Mutating a minibinder against a Lentzea acyl carrier protein

The binder covers a mostly helical surface of an acyl carrier protein from Lentzea, where exposed hydrophobic side chains are bordered by arginines and acidic residues. Every structure and binding outcome here comes from computation, not experiment.

Target: MSSPTSSLTEAVRGILGRTLPGGAAPADDEVPLRDLGLTSLRMVRVVVALREELGADLPDDLLRPETFHSVRTLVSAVRAATDGT

Starting binder, 93 residues: SPEVDARIRRELERYLDALERESEAARSPEELERVVIDNLERFKANVKALLAESPEMRRLVKRLLRMIEAFGFPENRLSPEAVRKFARLIESL

Modelled complex:
Amino acid sequence: MSSPTSSLTEAVRGILGRTLPGGAAPADDEVPLRDLGLTSLRMVRVVVALREELGADLPDDLLRPETFHSVRTLVSAVRAATDGT
Amino acid sequence: SPEVDARIRRELERYLDALERESEAARSPEELERVVIDNLERFKANVKALLAESPEMRRLVKRLLRMIEAFGFPENRLSPEAVRKFARLIESL
């Protein structure tokens, strides 16, 4: 089993792979997701999937285009939304 | 209620599917504007009573619609008037 950080990244990749038109999970978590077909409407589908599958409810200030730039930025936002202590 | 929430989720999925399909087919800013407004009006008609029964889903749906308003129609195809009308429809949910 991977570390908790790796597991979150893999879960996010899974959602993106099912959302992106090519069906491919990003191999490199720095690749701009817009280059892989992550349109603005697909970003909404990702937000829904994050909530339903991961329980990750992004706050309004993270619902912006830069959050969805890459796997790395998206995972960072999901982690920030779930790490409130 | 789980049943109400599931119905709202299905209506949201139908809305997103229709919006994506029809916006990709739109060939002018005027067509896109009609697609965007008509689909939100139809969605609102389908869910308003359901959203009254589920405040949590109402909050989520409004947040997602505001996200669509902010960047869901890439930047280059809606008039400011259409964006304002979209925002007013969101607030009326």

The binder lays helices 1 and 3 against the target. Each mutant is built on and compared with the reference, the best design so far.

The first mutant combines L19V and R63Y. Binder Leu19 packs on target Leu41, while binder Arg63 pairs with target Asp57 and Asp60 and hydrogen-bonds to the Leu58 backbone. Predicted binding worsens. Val19 only grazes Leu41, Tyr63 trades the salt bridges for contact with target Leu63, and the pose shifts, loosening helix 3 from the target's valines. Either mutation could be responsible.

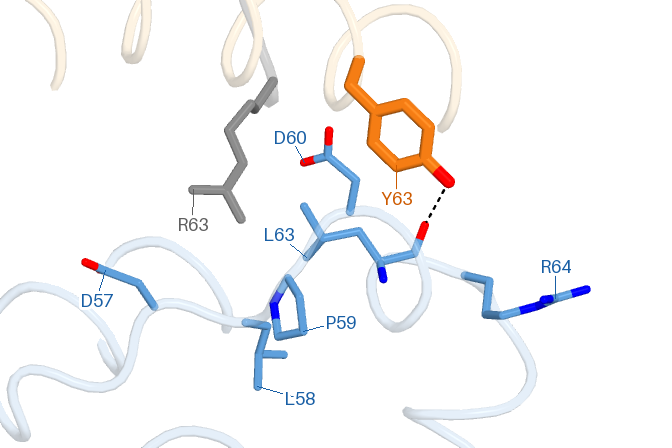
R63Y near target Asp57, Asp60 and Leu63, with the old side chain gray, the new one orange and target residues blue. Each close-up shows one of several predicted models, with close polar atoms joined by dashes; only those that persist from model to model count as bonds in the text.

F71I replaces a ring on helix 3 that rests on target Met43, Leu63, Arg64 and Pro65. The change is predicted to impair binding. Ile71 keeps Met43, Pro65 and a backbone hydrogen bond to target Ser40, but loses Leu63 and Arg64. The branched side chain may fit this pose less well.

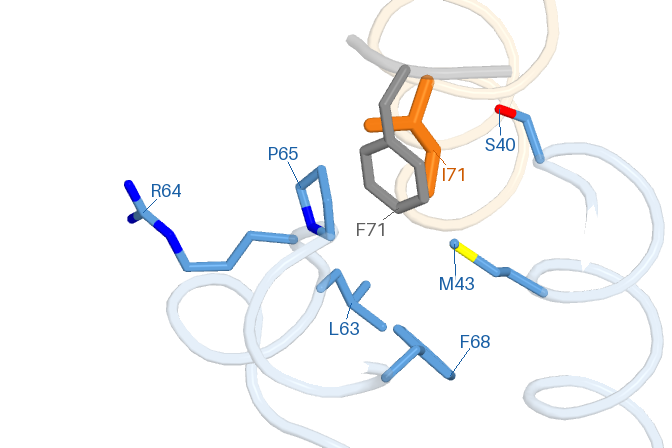
F71I beside target Met43, Leu63, Arg64 and Pro65.

R9V removes a helix 1 arginine that forms a salt bridge with target Glu52. Following it, the target is expected to be bound better, and this mutant becomes the reference. Val9 still packs on Glu52, while binder Gly72 and Phe73 pick up target Ser40 and Leu41. A compact side chain may let the binder settle differently.

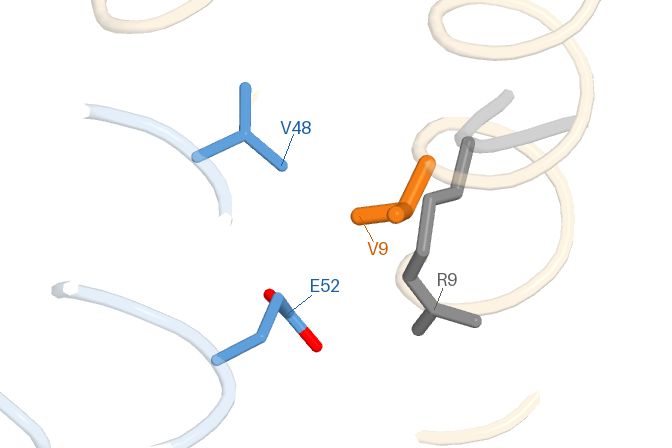
R9V near target Val48 and Glu52.

D17E lengthens the helix 1 acid paired with target Arg45. The computed binding verdict is steady, and the reference stays. Glu17 makes no lasting contact, and binder Leu16 loses its backbone hydrogen bond to Arg45. Both seem dispensable here, perhaps because binder Glu20 also engages Arg45.

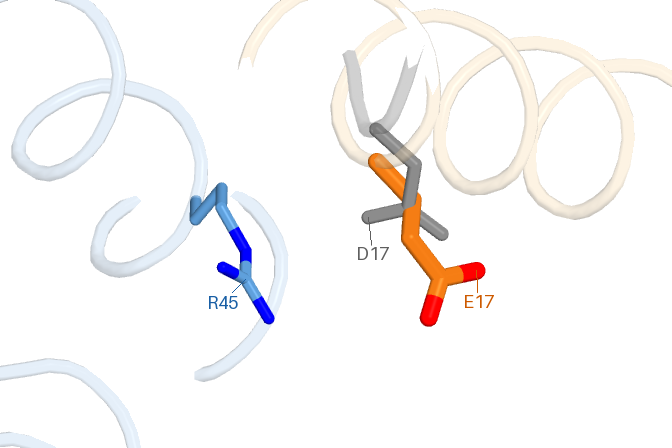
D17E with target Arg45.

Next come E13R, L19M and M67R. Binder Glu13 brushes target Arg45 and Val48, Leu19 meets target Leu41, and Met67 lies on target Met43, Val44, Val47, Leu63 and Phe68. Modelled binding appears unchanged, so the reference stands. Arg13 remains peripheral and Met19 keeps Leu41. Arg67 gives up most of the packing but hydrogen-bonds to the backbone of target Asp60 and Leu63, which may compensate.

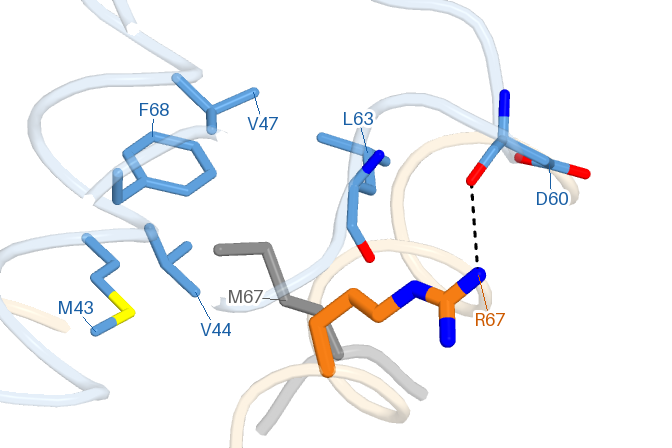
M67R among target Met43, Val44, Val47, Asp60, Leu63 and Phe68.

L16M, R63K and F71M alter binder residues that touch, respectively, target Val44 and Arg45, Asp60 and Leu63, and the patch around Pro65. The prediction flags little change in affinity, and none is kept. Met16 adds target Leu41, Lys63 keeps its packing without the salt bridge, and Met71 retains only target Ser40 and Pro65. Gains and losses may cancel.

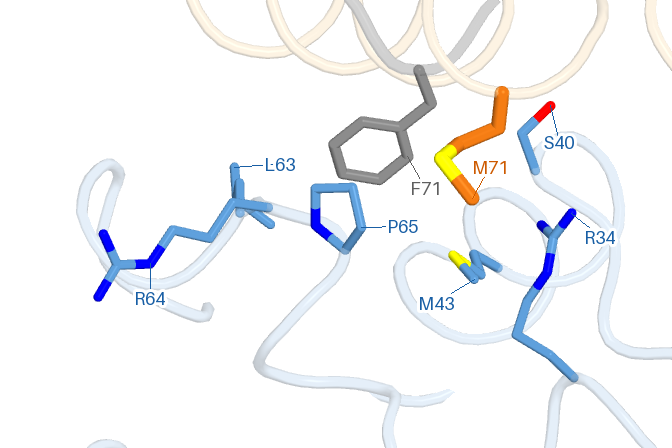
F71M near target Ser40, Met43, Arg64 and Pro65.

V9A and R63T shorten the binder side chains facing target Glu52 and Asp60. Predicted binding worsens. Ala9 loses steady contact, and Thr63 holds only target Leu63, without the salt bridge or the hydrogen bond to target Leu58. Lost reach at either position is a plausible cause.

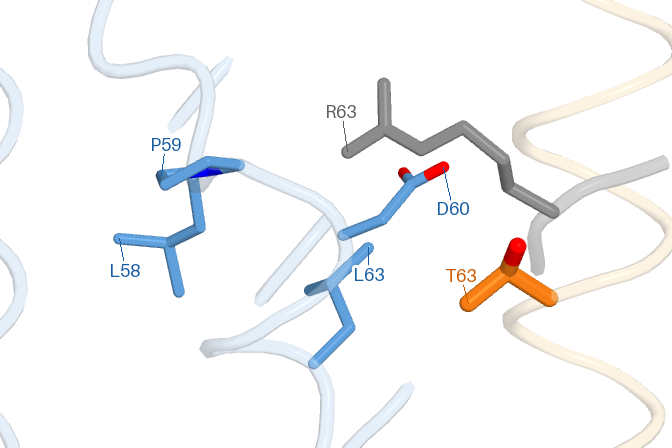
R63T near target Leu58, Asp60 and Leu63.

V9R, L19H and L64I change the residues packed on target Glu52, Leu41, and the Val44 and Val47 pair, respectively. Together they are predicted to impair binding severely. Arg9 restores its salt bridge, but His19 leaves Leu41 and Ile64 loses Val47. The ion pair apparently cannot make up for thinner hydrophobic packing.

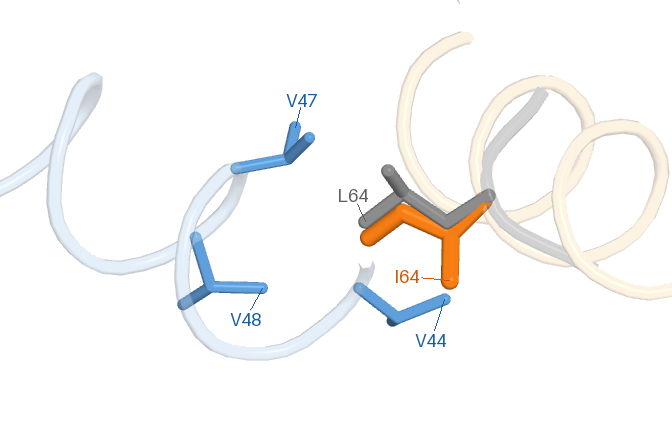
L64I facing target Val44, Val47 and Val48.

D17P, E20R and F73Y replace the two acids paired with target Arg45, of which Glu20 also holds Arg42, and a loop residue on target Leu41. The target is expected to be bound far worse. The pose shifts, Pro17 and Arg20 scarcely reach the target, and Tyr73 loses contact. Proline may distort helix 1, and arginine likely suits this positive patch poorly.

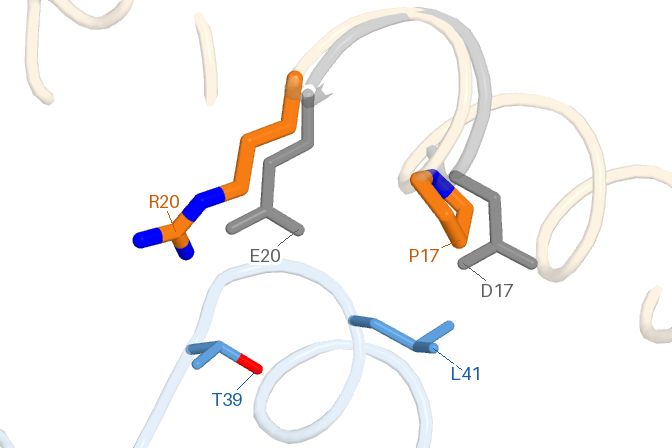
E20R and D17P near target Thr39 and Leu41, with the old binder laid onto the new pose.

L19K, S23K and M57R add positive charge. Binder Leu19 covers target Leu41, Ser23 has no stable partner, and Met57 grazes target Arg51. The computed verdict is much worsened binding. None of the new side chains holds the target, and the pose moves, taking binder Leu16 off target Val44. Repulsion from the target's arginines may contribute.

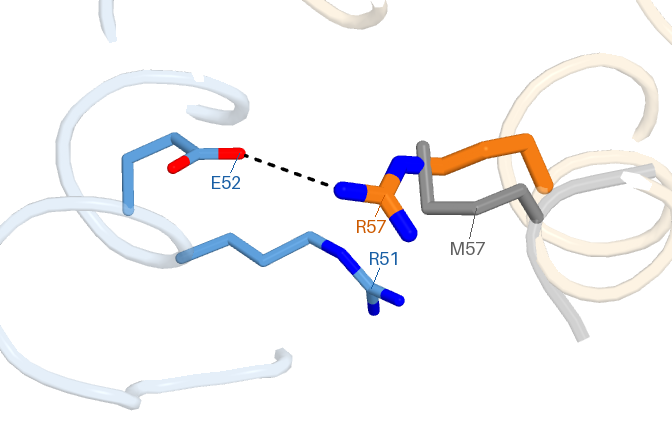
M57R near target Arg51 and Glu52.

L16Y, L60E and I68S replace hydrophobic residues resting, respectively, on target Val44 and Arg45, on Arg51, and on Leu41 and Val44. Modelled binding is greatly reduced. Tyr16 exchanges Arg45 for Leu41, Glu60 pairs with Arg51, and Ser68 only skims Val44. Uncovering the hydrophobic centre probably costs more than the salt bridge returns.

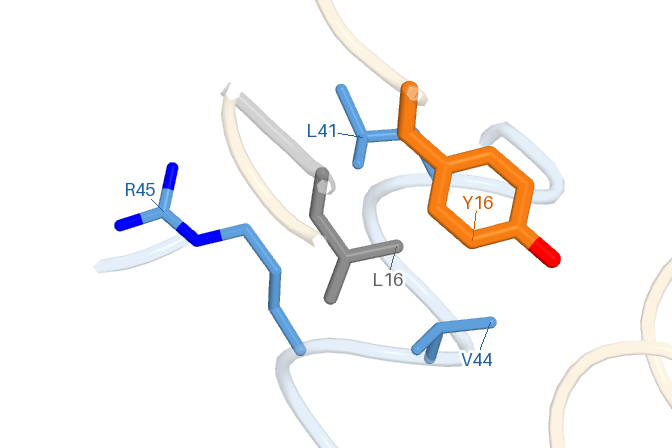
L16Y beside target Leu41, Val44 and Arg45.

E13K and L60K change the residue brushing target Arg45 and Val48 and the leucine on target Arg51. The prediction flags an affinity gain, and both enter the reference. Lys13 packs on Val48, while Lys60 turns to target Asp57 and Asp60 and hydrogen-bonds to the Leu58 backbone. Lysine plausibly suits both sites, offering a greasy stem and a charged tip.

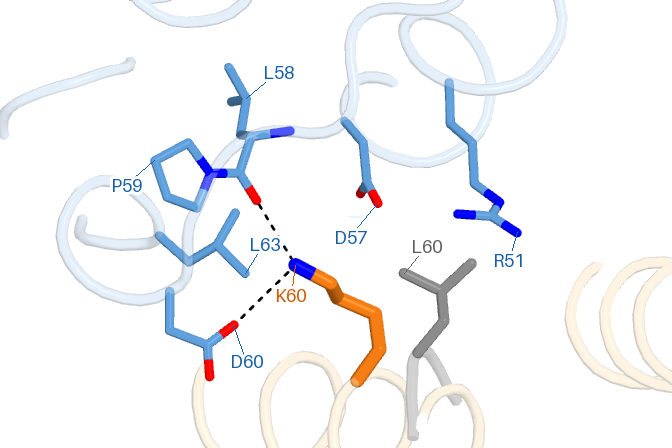
L60K near target Arg51, Asp57, Leu58 and Asp60.

L64E and F71H replace helix 3 residues lying on target Val44, Val47 and Leu63, and on Ser40, Arg64 and Pro65. Predicted binding holds, leaving the reference in place. Glu64 keeps Val47 and pairs with target Arg51, while His71 keeps only Pro65. Binder Arg63 takes over target Asp60 from Lys60. New polar contacts may offset the lost packing.

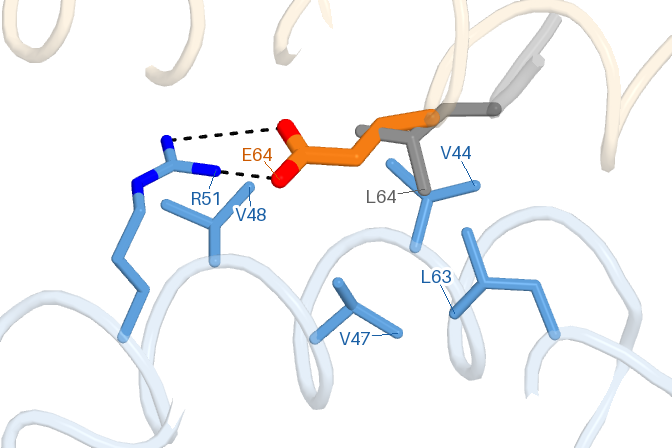
L64E among target Val44, Val47, Arg51 and Leu63.

R59P changes a helix 3 residue with no stable target contact. It is predicted to impair binding sharply. Pro59 makes no contact either, but neighbouring Lys60 loses target Leu58 and Asp60 and ends up near the like-charged target Arg51. Proline lacks a backbone NH and probably disturbs the helix that positions Lys60.

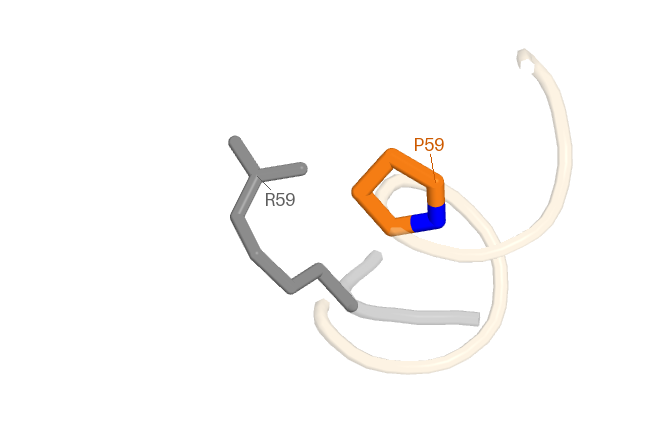
R59P, with no target residue close enough to draw.

V9I, E24A and V61M follow. Binder Val9 packs on target Glu52, Glu24 pairs with target Arg42, and Val61 has no steady partner. The target is expected to be bound better, making this the reference. Ile9 only grazes the target, and Ala24 and Met61 make no lasting contact. Binder Leu12 gains target Val44 and Lys13 pairs with Glu52, so the benefit may be indirect.

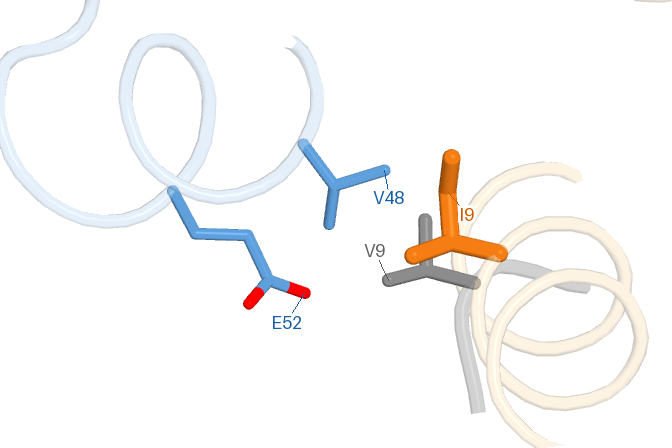
V9I near target Val48 and Glu52.

L19A, F71G and P74G trim three side chains. Binder Leu19 touches target Leu41, Phe71 now rests on target Arg34 and Pro65, and Pro74 has no stable contact. The computed verdict is improved binding, and all three carry forward. Ala19 still meets Leu41, and Gly71 hardly touches the target. Binder Met67 regains target Val44 and Ile68 gains a backbone hydrogen bond to target Ser40, suggesting that helix 3 seats better.

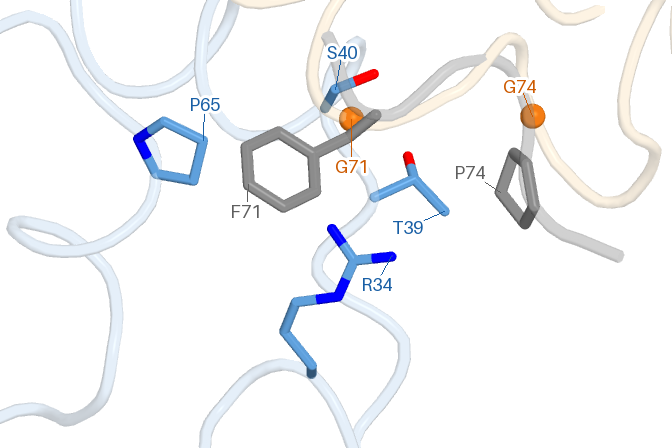
F71G and P74G near target Arg34, Thr39, Ser40 and Pro65.

M57G, R59H and M67D all fall in helix 3. Met57 skims target Arg51, Arg59 has no steady contact, and Met67 spans target Met43, Val44, Leu63, Arg64, Pro65 and Phe68. Modelled binding is greatly reduced, with no reliable pose from which to read contacts. A short acid probably cannot cover this hydrophobic patch, and glycine may also weaken the helix.

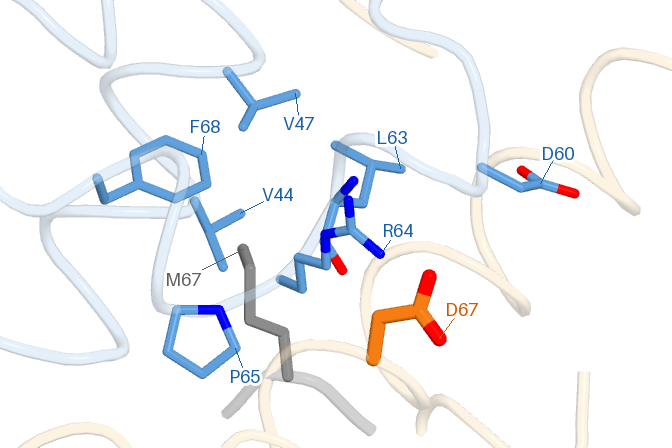
M67D near target Val44, Leu63, Pro65 and Phe68.

D5F, K13Y and R59K come next. Binder Asp5 grazes target Arg51, Lys13 holds target Val48 and Glu52, and Arg59 has no steady partner. The prediction flags an affinity loss. Phe5 packs on Arg51 and Lys59 pairs with target Asp60, while Tyr13 keeps Val48 but loses Glu52. That lost salt bridge may matter, though the contacts do not clearly explain the result.

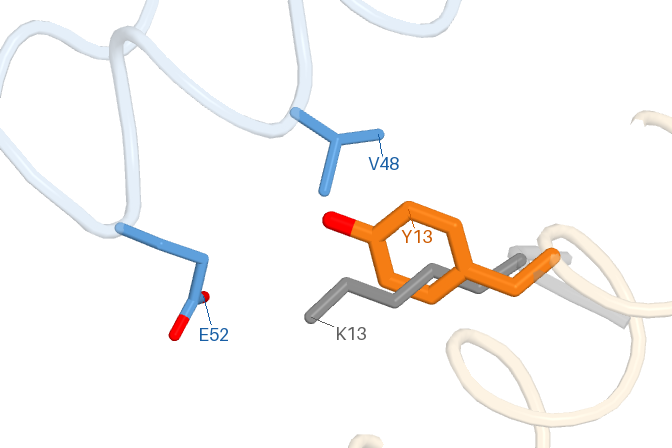
K13Y with target Val48 and Glu52.

The best design is the reference produced by L19A, F71G and P74G, which also carries R9I, E13K, E24A, L60K and V61M relative to the start. It has a confidently modelled interface and is predicted to bind far better than the starting binder.

Final binder: SPEVDARIIRELKRYLDAAERESAAARSPEELERVVIDNLERFKANVKALLAESPEMRRKMKRLLRMIEAGGFGENRLSPEAVRKFARLIESL

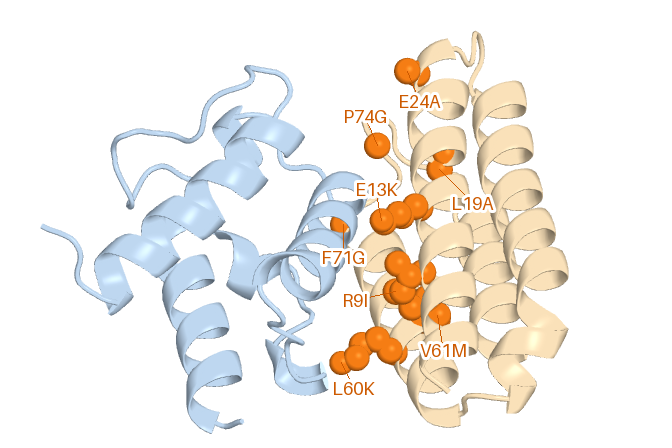
The final complex, with the target pale blue, the binder pale orange and side chains that differ from the start as orange spheres.

The predictions favor hydrophobic cover for target Leu41, Met43, Val44, Val47 and Leu63, supplied by binder Leu12, Leu16, Ala19, Leu64, Met67 and Ile68. Arg67 and Glu64, which find polar partners, are tolerated in combination with other mutations. Around this centre, the favored design matches charges: binder Asp17 and Glu20 face target Arg45, Glu20 also faces Arg42, Lys13 meets target Glu52, and Lys60 meets target Asp60. A long basic residue at binder position 63 fares best, as does valine or isoleucine at 9. Positions 19 and 71 need no bulk, with alanine and glycine serving in the best design.

The predictions argue against proline within the contacting helices. Less certainly, since these mutations come in groups, they disfavor positive charge near target Leu41 and Arg42, and short polar residues at binder positions 67 and 68. An added salt bridge is not in itself a sign of better predicted binding.